# Reshaping a nanobody's interface with YhbY

The target was the ribosome assembly RNA-binding protein YhbY from Eubacteriales: MAINGNQRAYLRAEANSLDSLLHIGKDDVNENIITELDNLLRTRELVKVTVLKTNTTPIKELANDLAEKTAADIVQVIGRKFVLYKFSEELAKKGKTIYNL

The starting binder was a 121-residue nanobody: QVQLQESGGGLEQPGGSLRLSCATSGVPFSRSNMGWYRQAPGKQRELVATFLFMGRTVYADFVEGRFTISRDNAKNTVYLQMNGLRPEDTAVYYCHARTRIIATGEVLDYWGQGTQVTVSS

Folding the sequences together gives this model.
Amino acid sequence: MAINGNQRAYLRAEANSLDSLLHIGKDDVNENIITELDNLLRTRELVKVTVLKTNTTPIKELANDLAEKTAADIVQVIGRKFVLYKFSEELAKKGKTIYNL
Amino acid sequence: QVQLQESGGGLEQPGGSLRLSCATSGVPFSRSNMGWYRQAPGKQRELVATFLFMGRTVYADFVEGRFTISRDNAKNTVYLQMNGLRPEDTAVYYCHARTRIIATGEVLDYWGQGTQVTVSS
């Protein structure tokens, strides 16, 4: 389910205090990065990613590519960072969602 | 001080209906996930349904479309409409609130005292 504007605004506020949990270097996106991002989204829901200067792919293209491959929503793209959100059914079924969505 | 007060439990026949209510005070209701858990004798407390504050609802698989969670923000009250009741639904039902504090990242869980639902066989 895609997030709406109110949900995105809420998530942007939450993301302000996040540290990056994933850094993407000079190599293109690979299965290891996708698997790690899937795991982070499943357990953290909201994940900030930093793209190191050694990666020449436009940041928005990387964000779109990873969002599609993980079925996540893009919350924010600023500078060389982007934030993804994915609803975690695992956490939700336990009543333990982290963010109020 | 936070209070969650359940009501609406009772004795019903199989196939019958009950509507549980949970009136809250001291909860930032419009920014909290509100839900219902249940605990049958000898079993662990389990999620029944939750209403996430931005509108998503989540139901346990065993609900099978029989229960509907709803909320009234003006009354700070969450409801569970229970239809098609079965003896297996017999349990104490607890109201639950989950709030995340943006400034600190702290997650707070609040529980009601529970209301008994009994479905005769």

The site comprised a helix near the target's N-terminus (N6 to E14), strand residues Y85 and F87, a helical stretch from A92 to K94, and the C-terminal tail from G95 to L101. Residues are numbered sequentially along each chain, without an antibody numbering scheme. All structures and outcomes here were computed, and none was measured. Each candidate added mutations to the running best, initially the starting nanobody, and was compared with it.

## CDR2 and CDR3 along the helix and tail

The first candidate combined F53R and M54R in CDR2. F53 had rested against the target's Y10 and N100, and M54 against N6, Q7 and L101. The pair was predicted to weaken binding, and no reliable pose emerged. Two positive charges were probably ill suited to this uncharged patch.

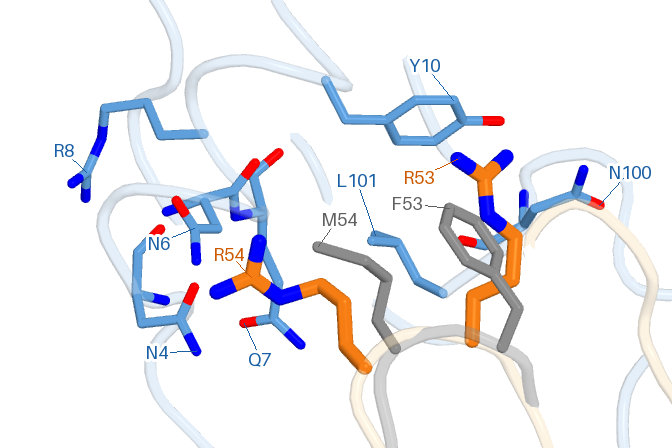
F53R and M54R, overlaid on the earlier pose near N6, Q7, Y10, N100 and L101, with old side chains in gray, new ones in orange and target residues in blue. In every panel, a dashed line is a polar contact in that particular model; the text follows the consensus of the predictions, so the two can differ.

Next came R56L in CDR2 and I102K in CDR3. R56 had touched the target's M1 and F87, while I102 lay against Y10 and E14. This candidate scored below the running best, and its placement was uncertain. Lysine might have paired with E14, but any such gain apparently failed to offset losing the isoleucine, the arginine or both.

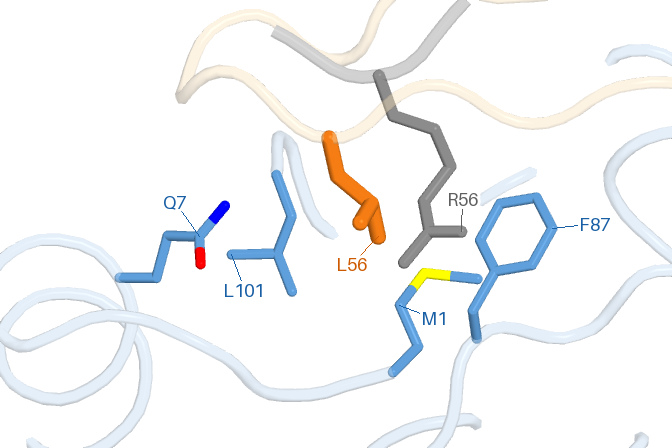
R56L beside the target's M1, Q7, F87 and L101.

F53V alone shrank the side chain that met the target's Y10 and N100. It was predicted to strengthen binding and entered the running best. Valine gave up Y10 and lay against N100 and L101, while the binder's R100 gained packing against E14 and a backbone hydrogen bond to N100. The smaller residue may have let the loops settle more closely around the tail.

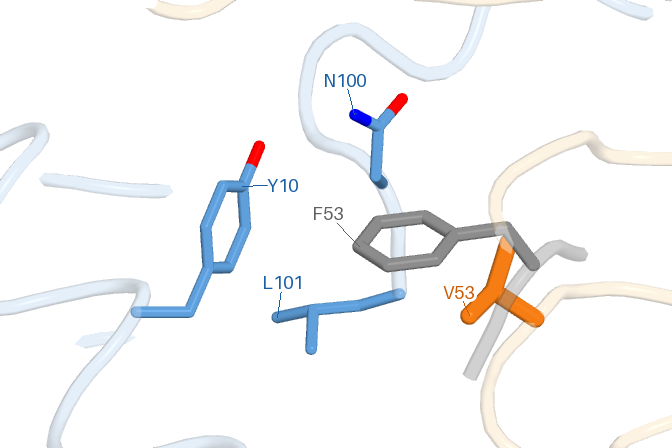
F53V with the target's Y10, N100 and L101.

V58E and I102W followed, replacing a CDR2 valine against the target's A92 and K93 and the isoleucine against Y10 and E14. Together they were expected to hurt considerably, and the complex had no dependable geometry. Glutamate may have been costly to bury beside A92 despite the nearby lysine, or tryptophan too bulky for the helix surface.

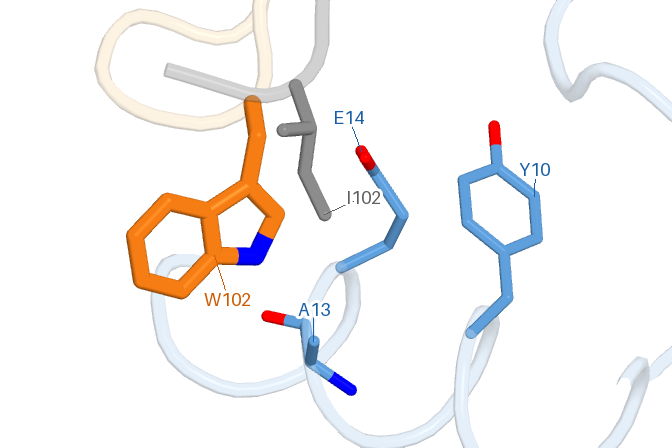
I102W facing the target's Y10, A13 and E14.

R56S and V58A shortened CDR2 side chains that touched the target's F87 and its A92 and K93, respectively. The candidate scored far below the running best and could not be placed with confidence. Serine and alanine probably lacked the reach to cover this surface.

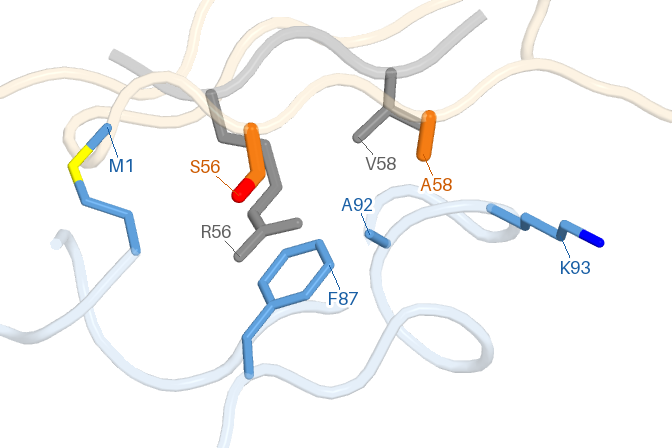
R56S and V58A near the target's M1, F87, A92 and K93.

Another candidate paired R56S with R100S. Whereas R56 leaned on the target's F87, R100 in CDR3 lay along E14, I98 and Y99, formed a salt bridge with E14 and hydrogen-bonded through the backbone to N100. The prediction was for sharply diminished binding, with no trustworthy pose. Arginine offers both a long packing surface and a charged tip, and serine could replace neither.

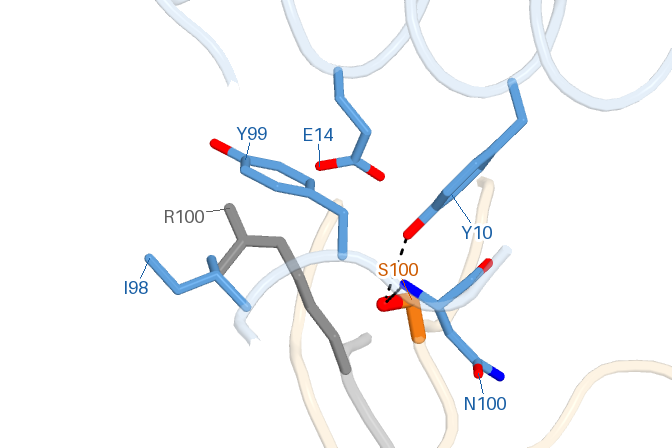
R100S among the target's Y10, E14, I98, Y99 and N100.

## Between the N-terminal helix and the end of the tail

T50H and M54F were introduced together in CDR2. T50 had only grazed the target's A92, while M54 now touched M1, I3, Q7 and L101. The combination was predicted to boost binding greatly and became the running best.

H50 reached G95, and F54 packed against N6, Q7, Y10, N100 and L101. The backbones of both V53 and F54 hydrogen-bonded to that of the target's N100. The binder's L52 and R56 gained contact with L101, although V53 lost it, L52 left F87, and N33 lost a hydrogen bond to T97. The phenyl ring plausibly filled the space between helix and tail, but this candidate alone could not separate the mutations' contributions.

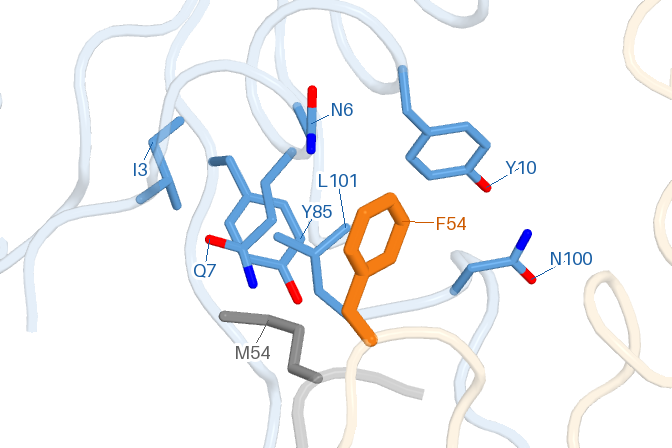
M54F amid the target's N6, Q7, Y10, N100 and L101.

R56W and R100F put aromatic rings in place of the arginine against the target's F87 and L101 and the one against E14, I98 and Y99. They were predicted to destabilize the complex severely, and its arrangement was left unresolved. Phenylalanine could not preserve the E14 salt bridge, and rigid rings may have fitted poorly where flexible chains had lain.

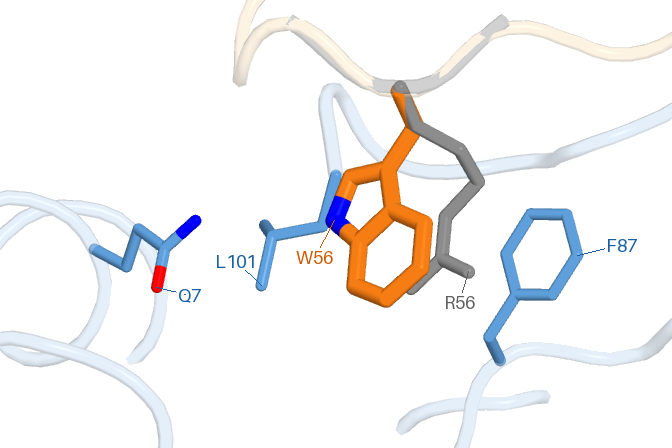
R56W overlaid on the earlier pose beside the target's Q7, F87 and L101.

F54I exchanged the ring touching the target's N6, Q7, Y10, N100 and L101 for a branched aliphatic side chain. This single mutation was expected to hurt badly, and no convincing pose was found. Hydrophobicity alone seemed insufficient here, perhaps because isoleucine lacks the ring's length and flat face.

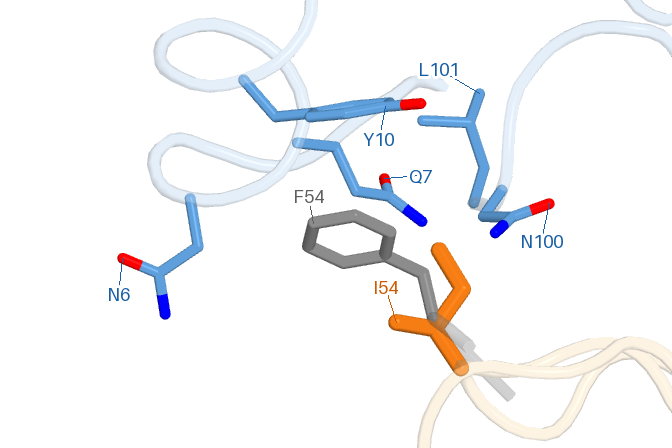
F54I with the target's N6, Q7, Y10, N100 and L101.

L52V in CDR2 came with R98L in CDR3. L52 had rested on the target's L101, and R98 had hydrogen-bonded to the backbone of G95. The pair scored well below the running best and yielded no reliable contacts. Valine may have fallen short of L101, while leucine's side chain could not donate a hydrogen bond.

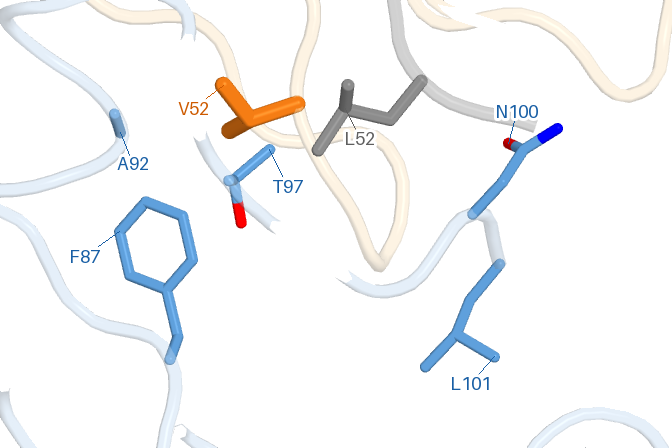
L52V near the target's F87, T97, N100 and L101.

R98Y and R100N altered both CDR3 arginines, the first bonded to the target's G95 backbone and the second packed along I98 and Y99 and paired with E14. Predicted binding weakened markedly, and the nanobody's position became uncertain. Both replacements could form hydrogen bonds, but probably lacked the charge or geometry to reproduce these interactions.

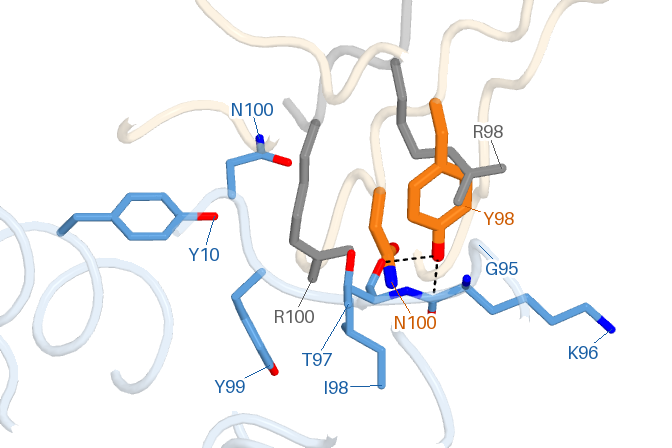
R98Y and R100N along the target's tail from G95 to N100.

F54L placed leucine at the position that spanned the target's N6, Q7, Y10, N100 and L101. It scored far below the running best. Leucine touched only Q7 and L101, and the backbone bonds from positions 53 and 54 to N100 disappeared. The binder's L52 and R56 also lost L101, while older contacts with T97, F87 and K93 returned. Together with the isoleucine result, this suggested that the ring supported the arrangement of the whole loop.

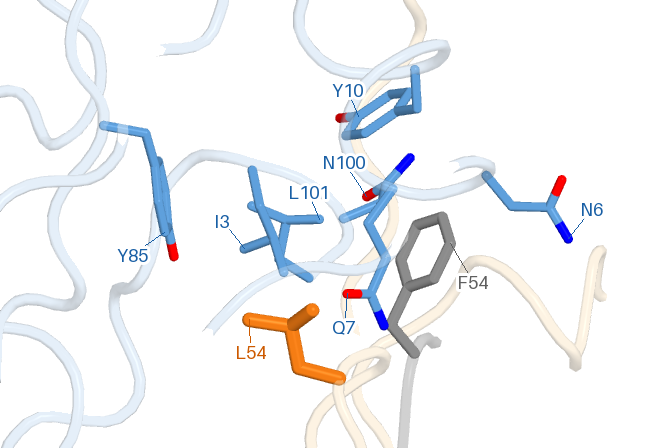
F54L surrounded by the target's N6, Q7, Y10, N100 and L101.

## CDR1 and CDR2 along the C-terminal segment

R31Q in CDR1 accompanied L52Y. R31 had only brushed the target's N100, and L52 had contacted L101. The pair was predicted to stabilize the complex and was carried forward. Q31 remained marginal, whereas Y52 packed against F87, T97, N100 and L101 and hydrogen-bonded to T97. The binder's N33 gained a bond to the Y99 backbone, and R98 lost its bond to G95. Tyrosine's ring and hydroxyl offered the likelier explanation, though neither mutation was tested alone.

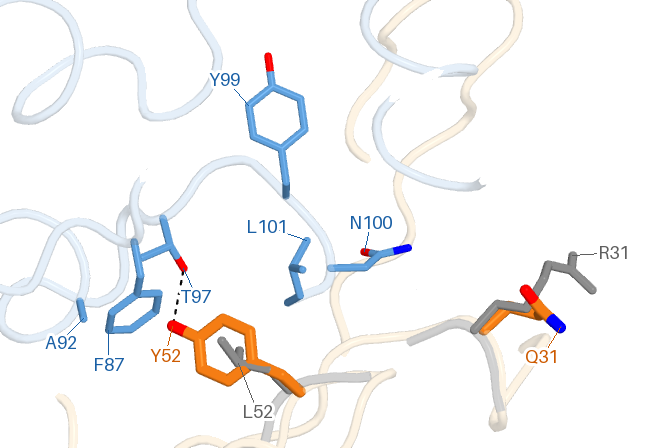
R31Q and L52Y with the target's F87, T97, N100 and L101.

N33D and H50L changed the CDR1 asparagine bonded to the target's Y99 backbone and the histidine against G95. They were predicted to diminish binding greatly, leaving no credible pose. Aspartate lacks asparagine's amide donor and would be repelled by a backbone carbonyl, which may have mattered here.

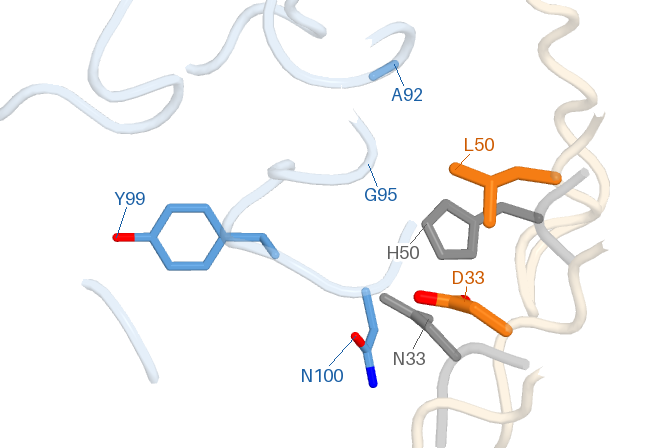
N33D and H50L near the target's A92, G95, Y99 and N100.

N33D was then paired with Y52L, altering the partner of the target's Y99 and the ring against F87, T97, N100 and L101. This candidate fell far below the running best in score, without a dependable pose. Leucine had been tolerated at position 52 earlier, which cast further suspicion on aspartate, although losing tyrosine probably added to the cost.

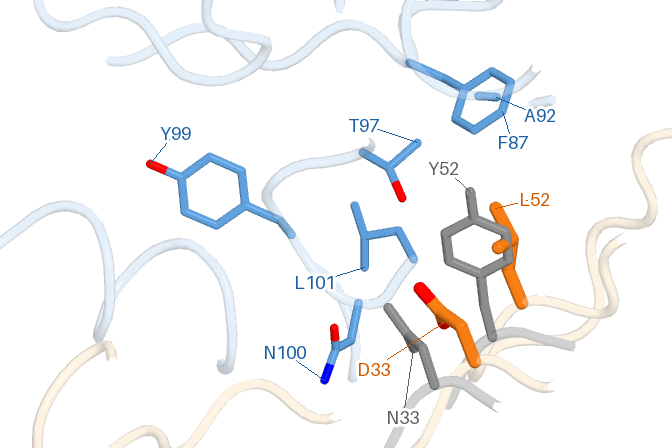
N33D and Y52L beside the target's F87, T97, Y99, N100 and L101.

H50T and Y59D came next in CDR2. H50 had touched the target's G95, while Y59 had no persistent target contact. They were expected to help, and both joined the running best. The restored T50 made no lasting contact, D59 formed a backbone hydrogen bond with K93, and the binder's R98 regained its bond to G95. A negative charge may have suited this lysine-rich stretch. Histidine was evidently dispensable in this setting.

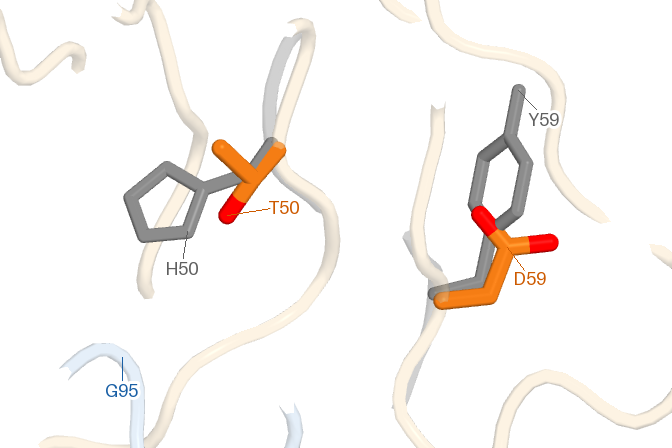
H50T and Y59D, with the target's G95.

V53L and D59S replaced the valine that packed and backbone-bonded with the target's N100 and the aspartate linked to K93. The combination was predicted to weaken binding. L53 kept valine's contacts, but S59 lost K93. The binder's N33 shifted from Y99 to N100, Y52 stopped packing against N100, and F54 lost its backbone bond there. Either the larger leucine disturbed the fit around the tail or the lost charge mattered, and possibly both.

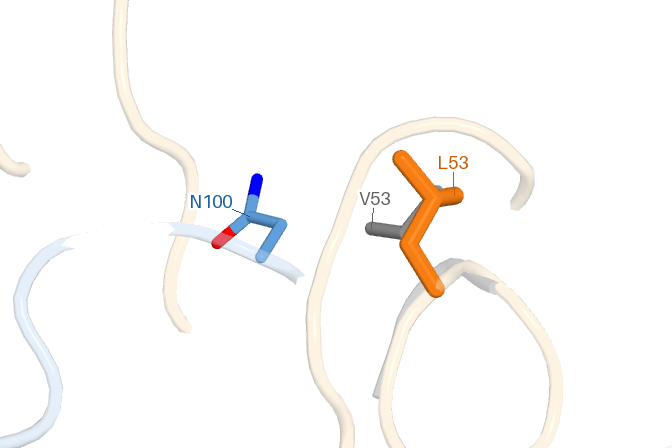
V53L next to the target's N100.

## What the predictions favor at this site

The best design overall was the one produced by H50T and Y59D. It differed from the start by R31Q, F53V, M54F, L52Y and Y59D, scored far above it, and had a confidently predicted interface.

Its sequence was: QVQLQESGGGLEQPGGSLRLSCATSGVPFSQSNMGWYRQAPGKQRELVATFYVFGRTVDADFVEGRFTISRDNAKNTVYLQMNGLRPEDTAVYYCHARTRIIATGEVLDYWGQGTQVTVSS

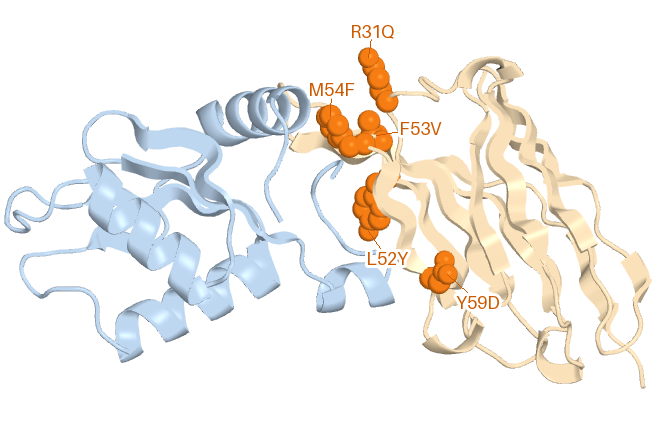
The final complex, with the target in pale blue, the binder in pale orange and side chains that differ from the start as orange spheres.

The predictions favor a CDR2 fitted closely around the target's tail. The clearest preferences are phenylalanine at binder position 54, spanning the helix and L101, and a compact valine at 53, both backbone-bonded to the target's N100. Tyrosine at 52, reaching F87 and T97, and aspartate at 59, near K93, are also favored, though each arrived with another mutation.

Around this core, the models support keeping the binder's N33 for the Y99 backbone, R56 for F87 and L101, R98 for the G95 backbone and R100 for the E14 salt bridge. Modest hydrophobic residues suit positions 58, against F87 and A92, and 102, against the N-terminal helix. These preferences rest on paired mutations and are less certain. The framework's D61 also formed a salt bridge with K93 but was never varied.

The predictions argue against leucine or isoleucine at 54. More tentatively, they discourage positive charges at 53 and 54, acidic residues at 33 or 58, lysine or tryptophan at 102, and replacing the contacting arginines with shorter or aromatic side chains.